A helical minibinder against a Trichodelitschia bisporula cell wall protein

The starting design was a 73-residue minibinder that laid its first helix along a helical face of a cell wall protein from Trichodelitschia bisporula. None of these binders was made or tested; structures and binding effects alike are predictions.

Target sequence, possibly one domain of the protein: MRFSVTSLLTFSSLAFSLPIEQQPNANPTETAIQQTTRGLKTLSNSLNALTARNADVVSLSSQIMRNGNGLTSIMREGAYQVRRGPDLNVNEALFLTQPVNDMITQTQQTTQSWSASKRIIIGSGGKTVTLNILNDHLAAAAEFSDAMVAKMPALAKSTAQLYGTRAKMLIETAINEFKRS

Starting binder sequence: SELAKKLAKLYFKYTAKEQEYELKYNYYLFKYKQALKDDSSKAEYYKKKAEYYKKKAEEYKKKVEEVKALLAQ

In silico complex, binder last:
Amino acid sequence: MRFSVTSLLTFSSLAFSLPIEQQPNANPTETAIQQTTRGLKTLSNSLNALTARNADVVSLSSQIMRNGNGLTSIMREGAYQVRRGPDLNVNEALFLTQPVNDMITQTQQTTQSWSASKRIIIGSGGKTVTLNILNDHLAAAAEFSDAMVAKMPALAKSTAQLYGTRAKMLIETAINEFKRS
Amino acid sequence: SELAKKLAKLYFKYTAKEQEYELKYNYYLFKYKQALKDDSSKAEYYKKKAEYYKKKAEEYKKKVEEVKALLAQ
């Protein structure tokens, strides 16, 4: 039996071709923003479910903790992938403005979901674990923001910093609300 | 083009201004909600500051959209 060099190259070419389907519209920074927005929405949905009639508080508390820790992981992986990615040109930065705005809007909605669920979470003994989750979110958001700013073109860096500051302030608002309780 | 470069610079400048005013709006909105909870006489002051900064943010959001429309040409 003989292995052909052509056969090995053929398999390598097929493997090479398959990753193309994994990167439609692939920009590591845009992907990281979209995954973060999805993680924020998933967390918000689980928090909103706590306030529903007949809420299964034990099951939902587990889900909220998983979604909260999952969001930290998404942001930290996003920061890592952004830093490994290329510097963004002006056109790429322009296209990211809408995804970033959507992410900030979802951050605000998720902060509102934390606030609305606060009494139930505290009443269930979840204050400390929630503060730990939120502090992890704050640190991960700072890491993500710093990674994005580092990759922005010069004329967009201060704008990117302001978006990062806004996201951190929204998370801090949630932290402060739980601390005061 | 040189026009496109100038418009991109304005776009990011106006976007930064919008975000600065959104930050100030959120800060004073938080202070207003706190003052209501504490039954503080400062609540009306914080409400007026929040309204002012929201108005400023909307003015710059309008400028951003105007520049965005010009960039699309």
């Amino acid at each position: 039996m003989r292995f052909s060099v052509t056969s090995l190259l053929t398999f390598s070419s097929l493997a090479f071709s398959l990753p193309i389907e994994q990167q439609p519209n692939a920009n590591p920074t845009e992907t990281a923003i979209q995954q973060t927005t999805r993680g924020l929405k998933t967390l918000s949905n689980s928090l909103n479910a706590l306030t529903a009639r007949n809420a299964d508080v034990v099951s939902l508390s587990s889900q909220i903790m998983r979604n909260g820790n999952g969001l930290t992981s998404i942001m930290r992986e996003g920061a890592y992938q952004v830093r490994r990615g290329p510097d963004l040109n002006v056109n790429e930065a322009l296209f990211l403005t809408q995804p970033v705005n959507d992410m900030i809007t979802q951050t605000q909605q998720t902060t509102q979901s934390w606030s609305a669920s606060k009494r139930i979470i505290i009443g269930s003994g979840g204050k400390t674990v929630t503060l730990n989750i939120l502090n992890d979110h704050l640190a991960a958001a700072a890491e993500f923001s710093d990674a994005m700013v580092a990759k922005m073109p010069a004329l967009a860096k201060s704008t990117a910093q302001l978006y990062g500051t806004r996201a951190k302030m929204l998370i801090e608002t949630a932290i402060n609300e739980f601390k005061r309780s | 083009s040189e026009l496109a470069k100038k418009l991109a610079k304005l776009y990011f400048k106006y976007t930064a201004k919008e975000q600065e005013y959104e930050l100030k709006y959120n800060y004073y909105l938080f202070k207003y909600k706190q003052a209501l909870k504490d039954d503080s006489s400062k609540a009306e002051y914080y409400k007026k500051k929040a309204e002012y900064y929201k108005k400023k943010a909307e003015e710059y959001k309008k400028k951003v959209e105007e520049v965005k429309a010009l960039l699309a040409q």

The binder's Y11 and F12, with L71 from its second helix, covered a largely nonpolar patch around the target's L94. Further along, the binder's Q19 and E22 met the target's R166, while L23 and N26 rested against the target's M169. A script made each mutant from the best design so far, called the parent.

The first mutant combined Y11R and L23I. The predicted verdict was a badly impaired binder. Y11 had lain against the target's L94 and hydrogen-bonded to T97, while L23 had touched its T165, R166 and M169. The mutant could not be placed reliably, so its contacts were unknown and neither swap could be singled out.

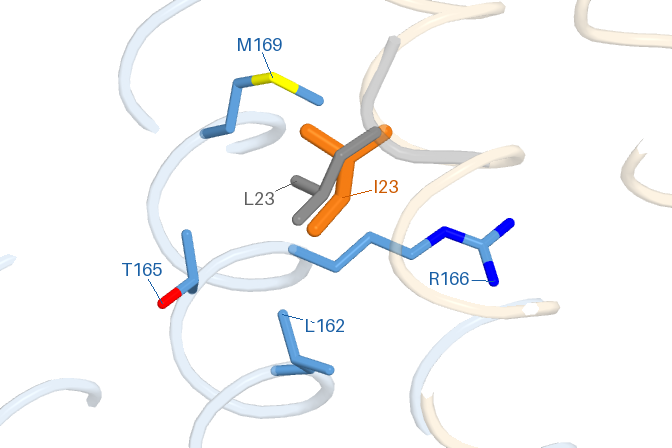
L23I overlaid on the parent's pose near the target's T165, R166 and M169, with the old side chain gray, the new one orange and target residues blue. The close-ups each come from a single predicted structure, whose polar contacts are dashed; the text counts only contacts that most of the models share.

With Y11E and N26T, the binder was expected to bind much less avidly. Again no dependable pose emerged. Glutamate replaced a ring with a charge beside the target's greasy L94, a plausible cost, though shortening N26 may also have disturbed its contact with the target's M169.

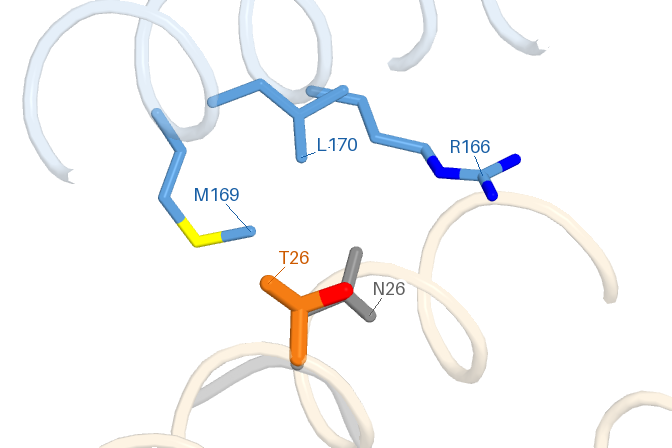
N26T overlaid on the parent's pose near the target's R166, M169 and L170.

A8R with L23D was predicted to be highly detrimental relative to the parent. A8 had only grazed the target's V90, L94 and L155, and L23 had supplied nonpolar packing. Both sites gained a charge that may have been hard to accommodate, but the binder's placement was too uncertain to tell.

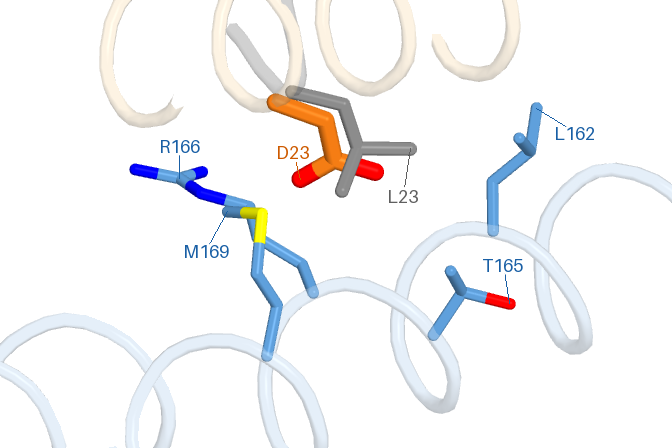
L23D overlaid on the parent's pose near the target's T165, R166 and M169.

In the E22D mutant, the modelled hold on the target was weaker. Aspartate kept the salt bridge to the target's R166, but the binder's L23 lost contact with T165 and its N26 with M169. The shorter side chain may have preserved the charge pair at the expense of neighboring packing.

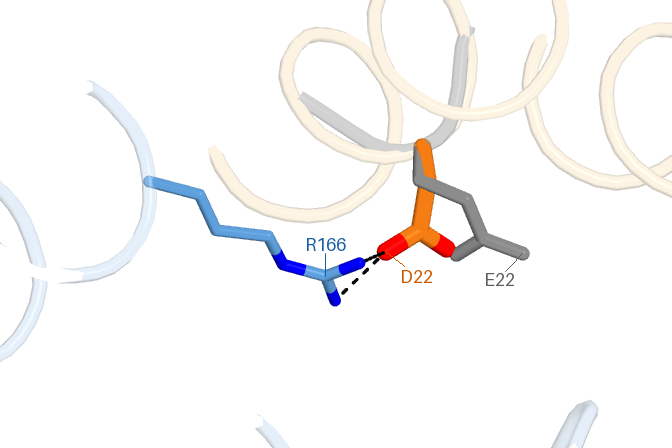
E22D beside the target's R166, with the parent overlaid on the mutant's pose.

The computed effect of F12L with K37E was unfavorable. Leucine kept the backbone hydrogen bond to the target's T159 but no longer packed against it or A93, and the binder's Y11 lost its bond to T97. The binder's E37, previously an unengaged lysine, and D38 formed salt bridges with the target's R180. These and other small gains apparently did not compensate.

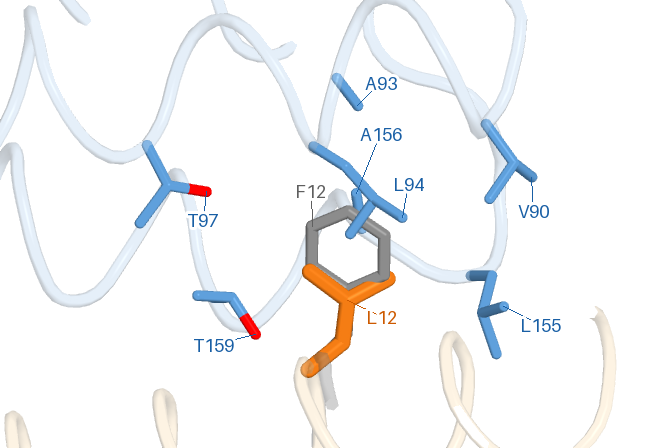
F12L among the target's A93, L94, L155, A156 and T159.

For A8S with F12I, the predicted verdict was a severely impaired binder. Serine added polarity beside the target's V90 and L155, while isoleucine removed the ring that had spanned A93 to T159. Without a trustworthy pose, the two effects could not be separated.

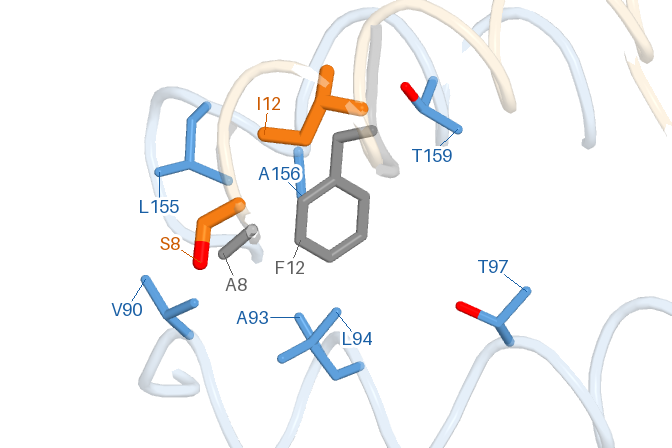
A8S and F12I overlaid on the parent's pose near the target's V90, L94, L155 and T159.

With T15A and Q19N, the binder was expected to bind more avidly. T15 had pressed against the target's T159 and Y163, whereas alanine merely brushed T159. N19 kept glutamine's contacts, including the hydrogen bond to the target's R166, and added packing against that arginine. Smaller side chains may have let the helix settle better. This mutant became the parent.

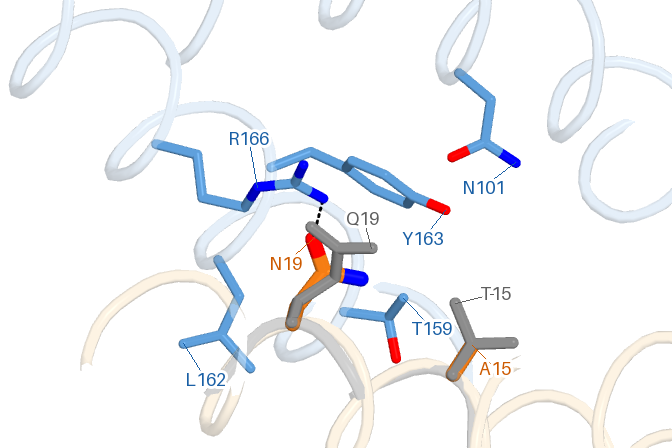
T15A and Q19N near the target's T159, L162, Y163 and R166.

N19Q with E22V was likely neutral for predicted binding. Glutamine still hydrogen-bonded to the target's R166, and valine packed against it as E22 did in this parent, although the binder's L23 lost touch with M169. An acid at position 22 thus seemed dispensable. The parent stayed.

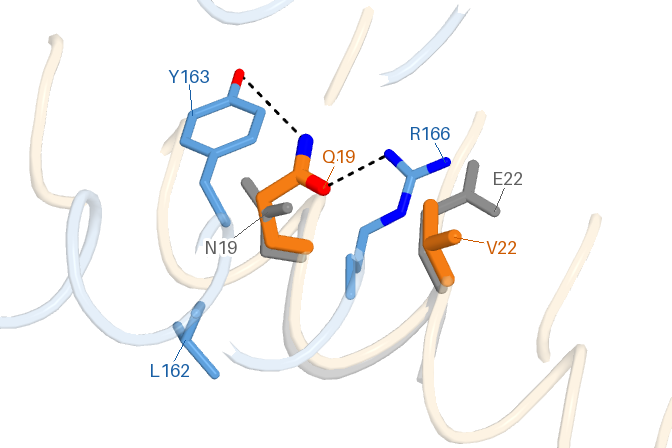
N19Q and E22V near the target's L162, Y163 and R166, with the parent overlaid on the mutant's pose.

In the L71P mutant, the computed hold was weaker. Leucine had reached from the second helix to the target's L94, and proline made no lasting contact. Proline also lacks the backbone NH that helices use, so it may have loosened the helix's end.

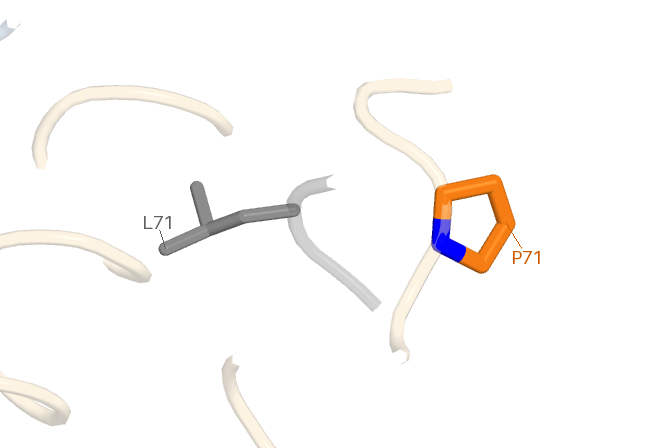
L71P with the parent overlaid on the mutant's pose and no target residue near enough to draw.

The predicted effect of Y11Q with N19M was strongly unfavorable. No reliable pose was found. Glutamine gave up the ring against the target's L94, and methionine the amide that bonded to R166. Every mutant lacking Y11 had fared very poorly, though each carried a second swap.

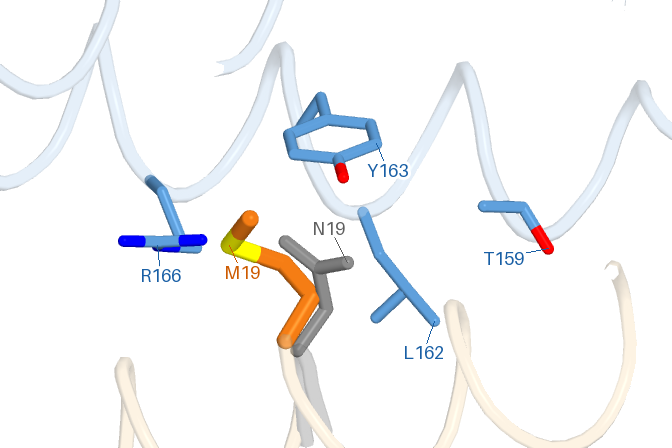
N19M overlaid on the parent's pose near the target's L162, Y163 and R166.

For E22D with Q34H, the modelled verdict was a greatly impaired binder. Aspartate restored a salt bridge to the target's R166, and histidine packed and hydrogen-bonded against R180, which glutamine had only skimmed. These gains did not explain the result, although E22D had also been unfavorable alone.

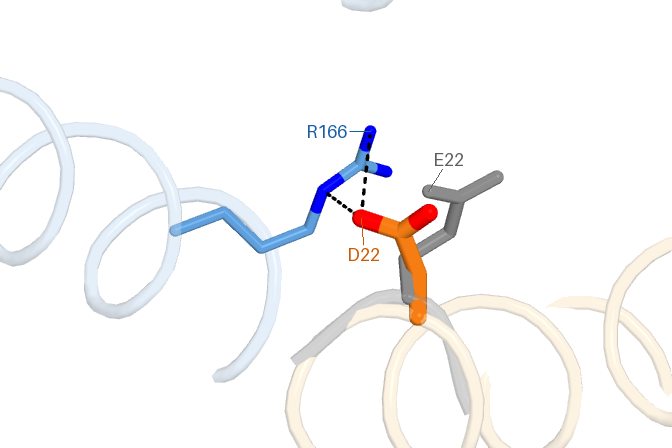
E22D beside the target's R166.

With A4F and E18H, the binder was predicted to bind more avidly. Neither original residue had engaged the target consistently. F4 now lay against its V90, N91 and L94, extending coverage of the nonpolar patch, while H18 just brushed R166. The ring seemed the likelier contributor, though neither swap was tried alone. Both were carried forward.

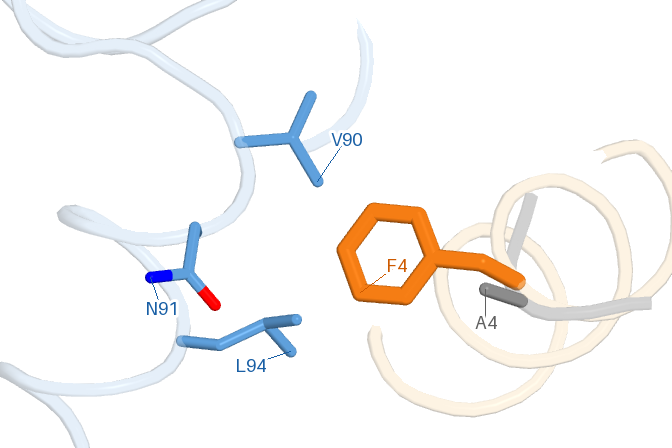
A4F near the target's V90, N91 and L94.

A15Q with N19M was expected to be very detrimental. Q15 gained a hydrogen bond to the target's Y163, while M19 kept asparagine's packing but lost its bond to R166. The binder shifted, giving up the bond from its Y11 to the target's T97 and packing by its E22 and L23. Larger side chains may have crowded this stretch.

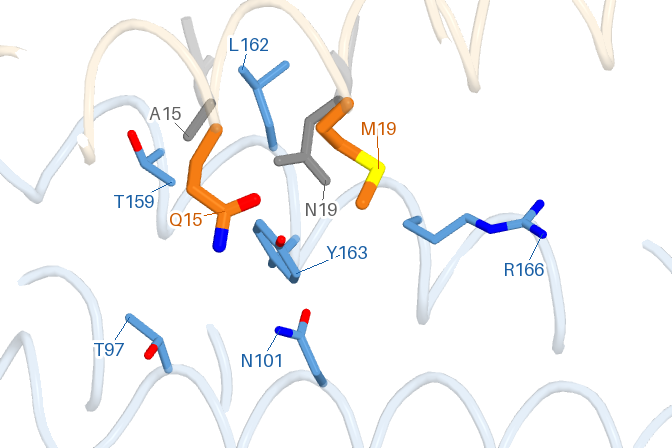
A15Q and N19M near the target's T159, L162, Y163 and R166.

In the mutant with A8K and F30L, the predicted hold was weaker. K8 reached further than alanine, lying against the target's V90 and L94 and hydrogen-bonding to N91, but the binder's F4 lost those same packing partners. The two side chains apparently competed for one surface. L30, replacing an unengaged ring, only grazed the target's M169 and T173.

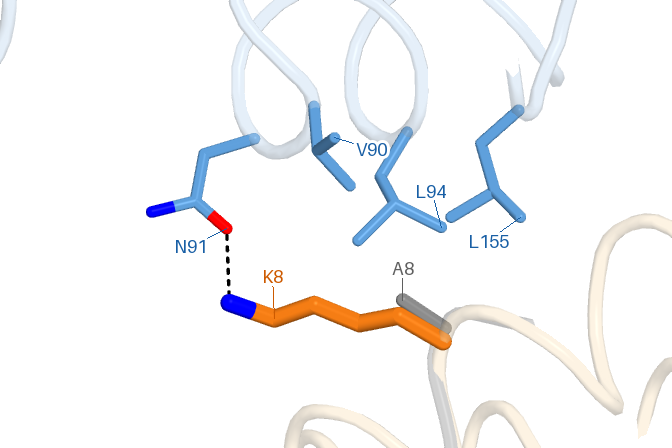
A8K near the target's V90, N91, L94 and L155.

The computed effect of E22K was favorable. Glutamate had rested against the target's R166, whereas lysine lightly touched N101, T105 and Q108 as the binder changed position. The backbones of the binder's A15 and A16 gained hydrogen bonds to the target's Y163 and R166, while Y11 and F12 lost theirs to T97 and T159. Charge repulsion from R166 may have encouraged the move, and the benefit probably came from the new fit as a whole. This became the parent.

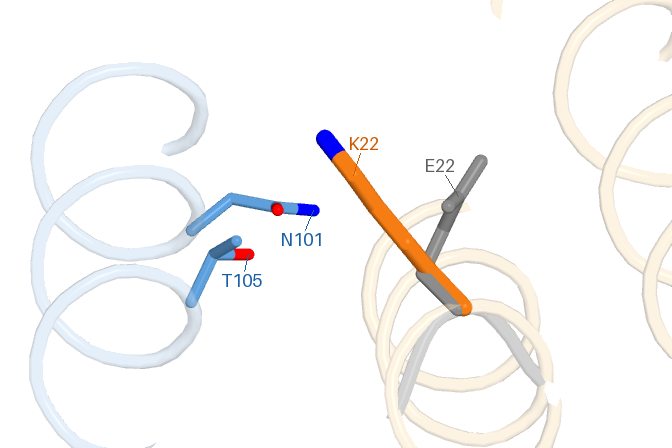
E22K near the target's N101 and T105, with the parent overlaid on the mutant's pose.

For F30Y, the predicted verdict was an equivalent binder. In the shifted pose, F30 lay against the target's Q112 and S115. Tyrosine kept only Q112, and its hydroxyl gained no hydrogen bond, so the parent was retained.

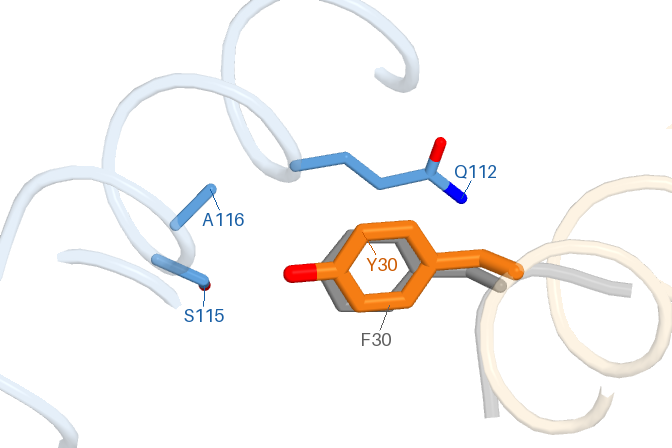
F30Y near the target's Q112, S115 and A116.

With N19A and N26F, the binder was expected to bind far less avidly. N19 had hydrogen-bonded to the target's N101 and R166, and N26 to Q108 and, through the backbone, Q112. The replacements kept only packing, against Y163 and Q108 respectively, and the binder's A16 lost its bond to R166. This polar surface seemed to need hydrogen-bonding partners.

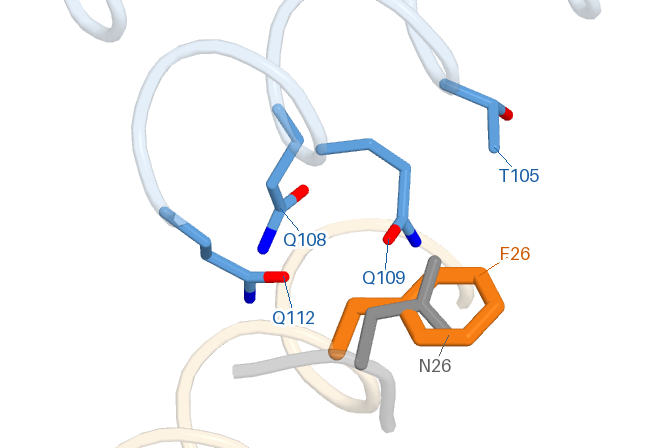
N26F near the target's T105, Q108, Q109 and Q112.

F12I was likely neutral for modelled binding. Isoleucine kept the target's L94 and T159 but lost A93 and A156, and the binder's A15 traded its backbone bond from Y163 to N101. The earlier loss with F12I may therefore have reflected A8S or the older pose. The parent kept F12.

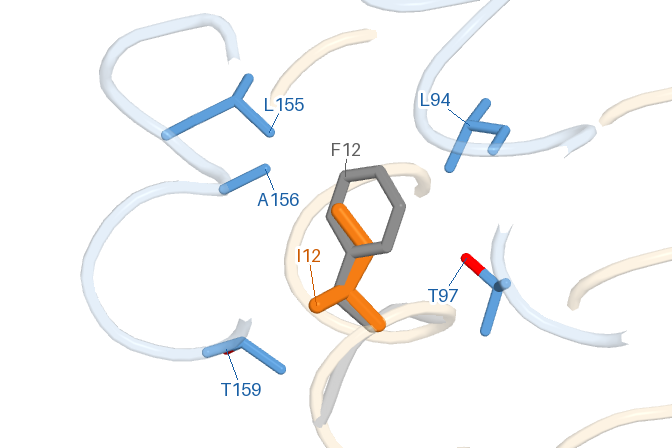
F12I near the target's L94, A156 and T159, with the parent overlaid on the mutant's pose.

The best design carried A4F, T15A, E18H, Q19N and E22K. It had a confidently modelled interface and was predicted to bind far better than the start.

Final binder sequence: SELFKKLAKLYFKYAAKHNEYKLKYNYYLFKYKQALKDDSSKAEYYKKKAEYYKKKAEEYKKKVEEVKALLAQ

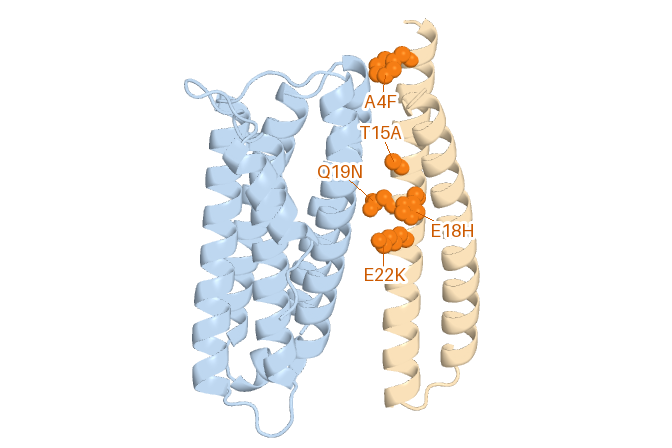
The final complex, with the target pale blue, the binder pale orange and side chains changed from the start as orange spheres.

The predictions favored nonpolar cover around the target's L94, supplied by the binder's F4, Y11, F12 and L71, with isoleucine tolerated at position 12 in the final pose. Mid-helix, they favored small residues at binder positions 15 and 16, whose backbones bonded to the target's Y163 and R166, and amides at 19 and 26 for its N101, R166 and Q108. Lysine was preferred over glutamate at 22, while the binder's L23 and an aromatic ring at 30 covered the target's I104, Q108 and Q112.

The predictions argued against aspartate at binder position 22 and proline at 71. With less certainty, since the swaps came in pairs, they also disfavored replacing Y11 or L23, enlarging A8 or A15, and removing the amides at 19 and 26. Extra bonds to the target's R180 never accompanied a predicted gain.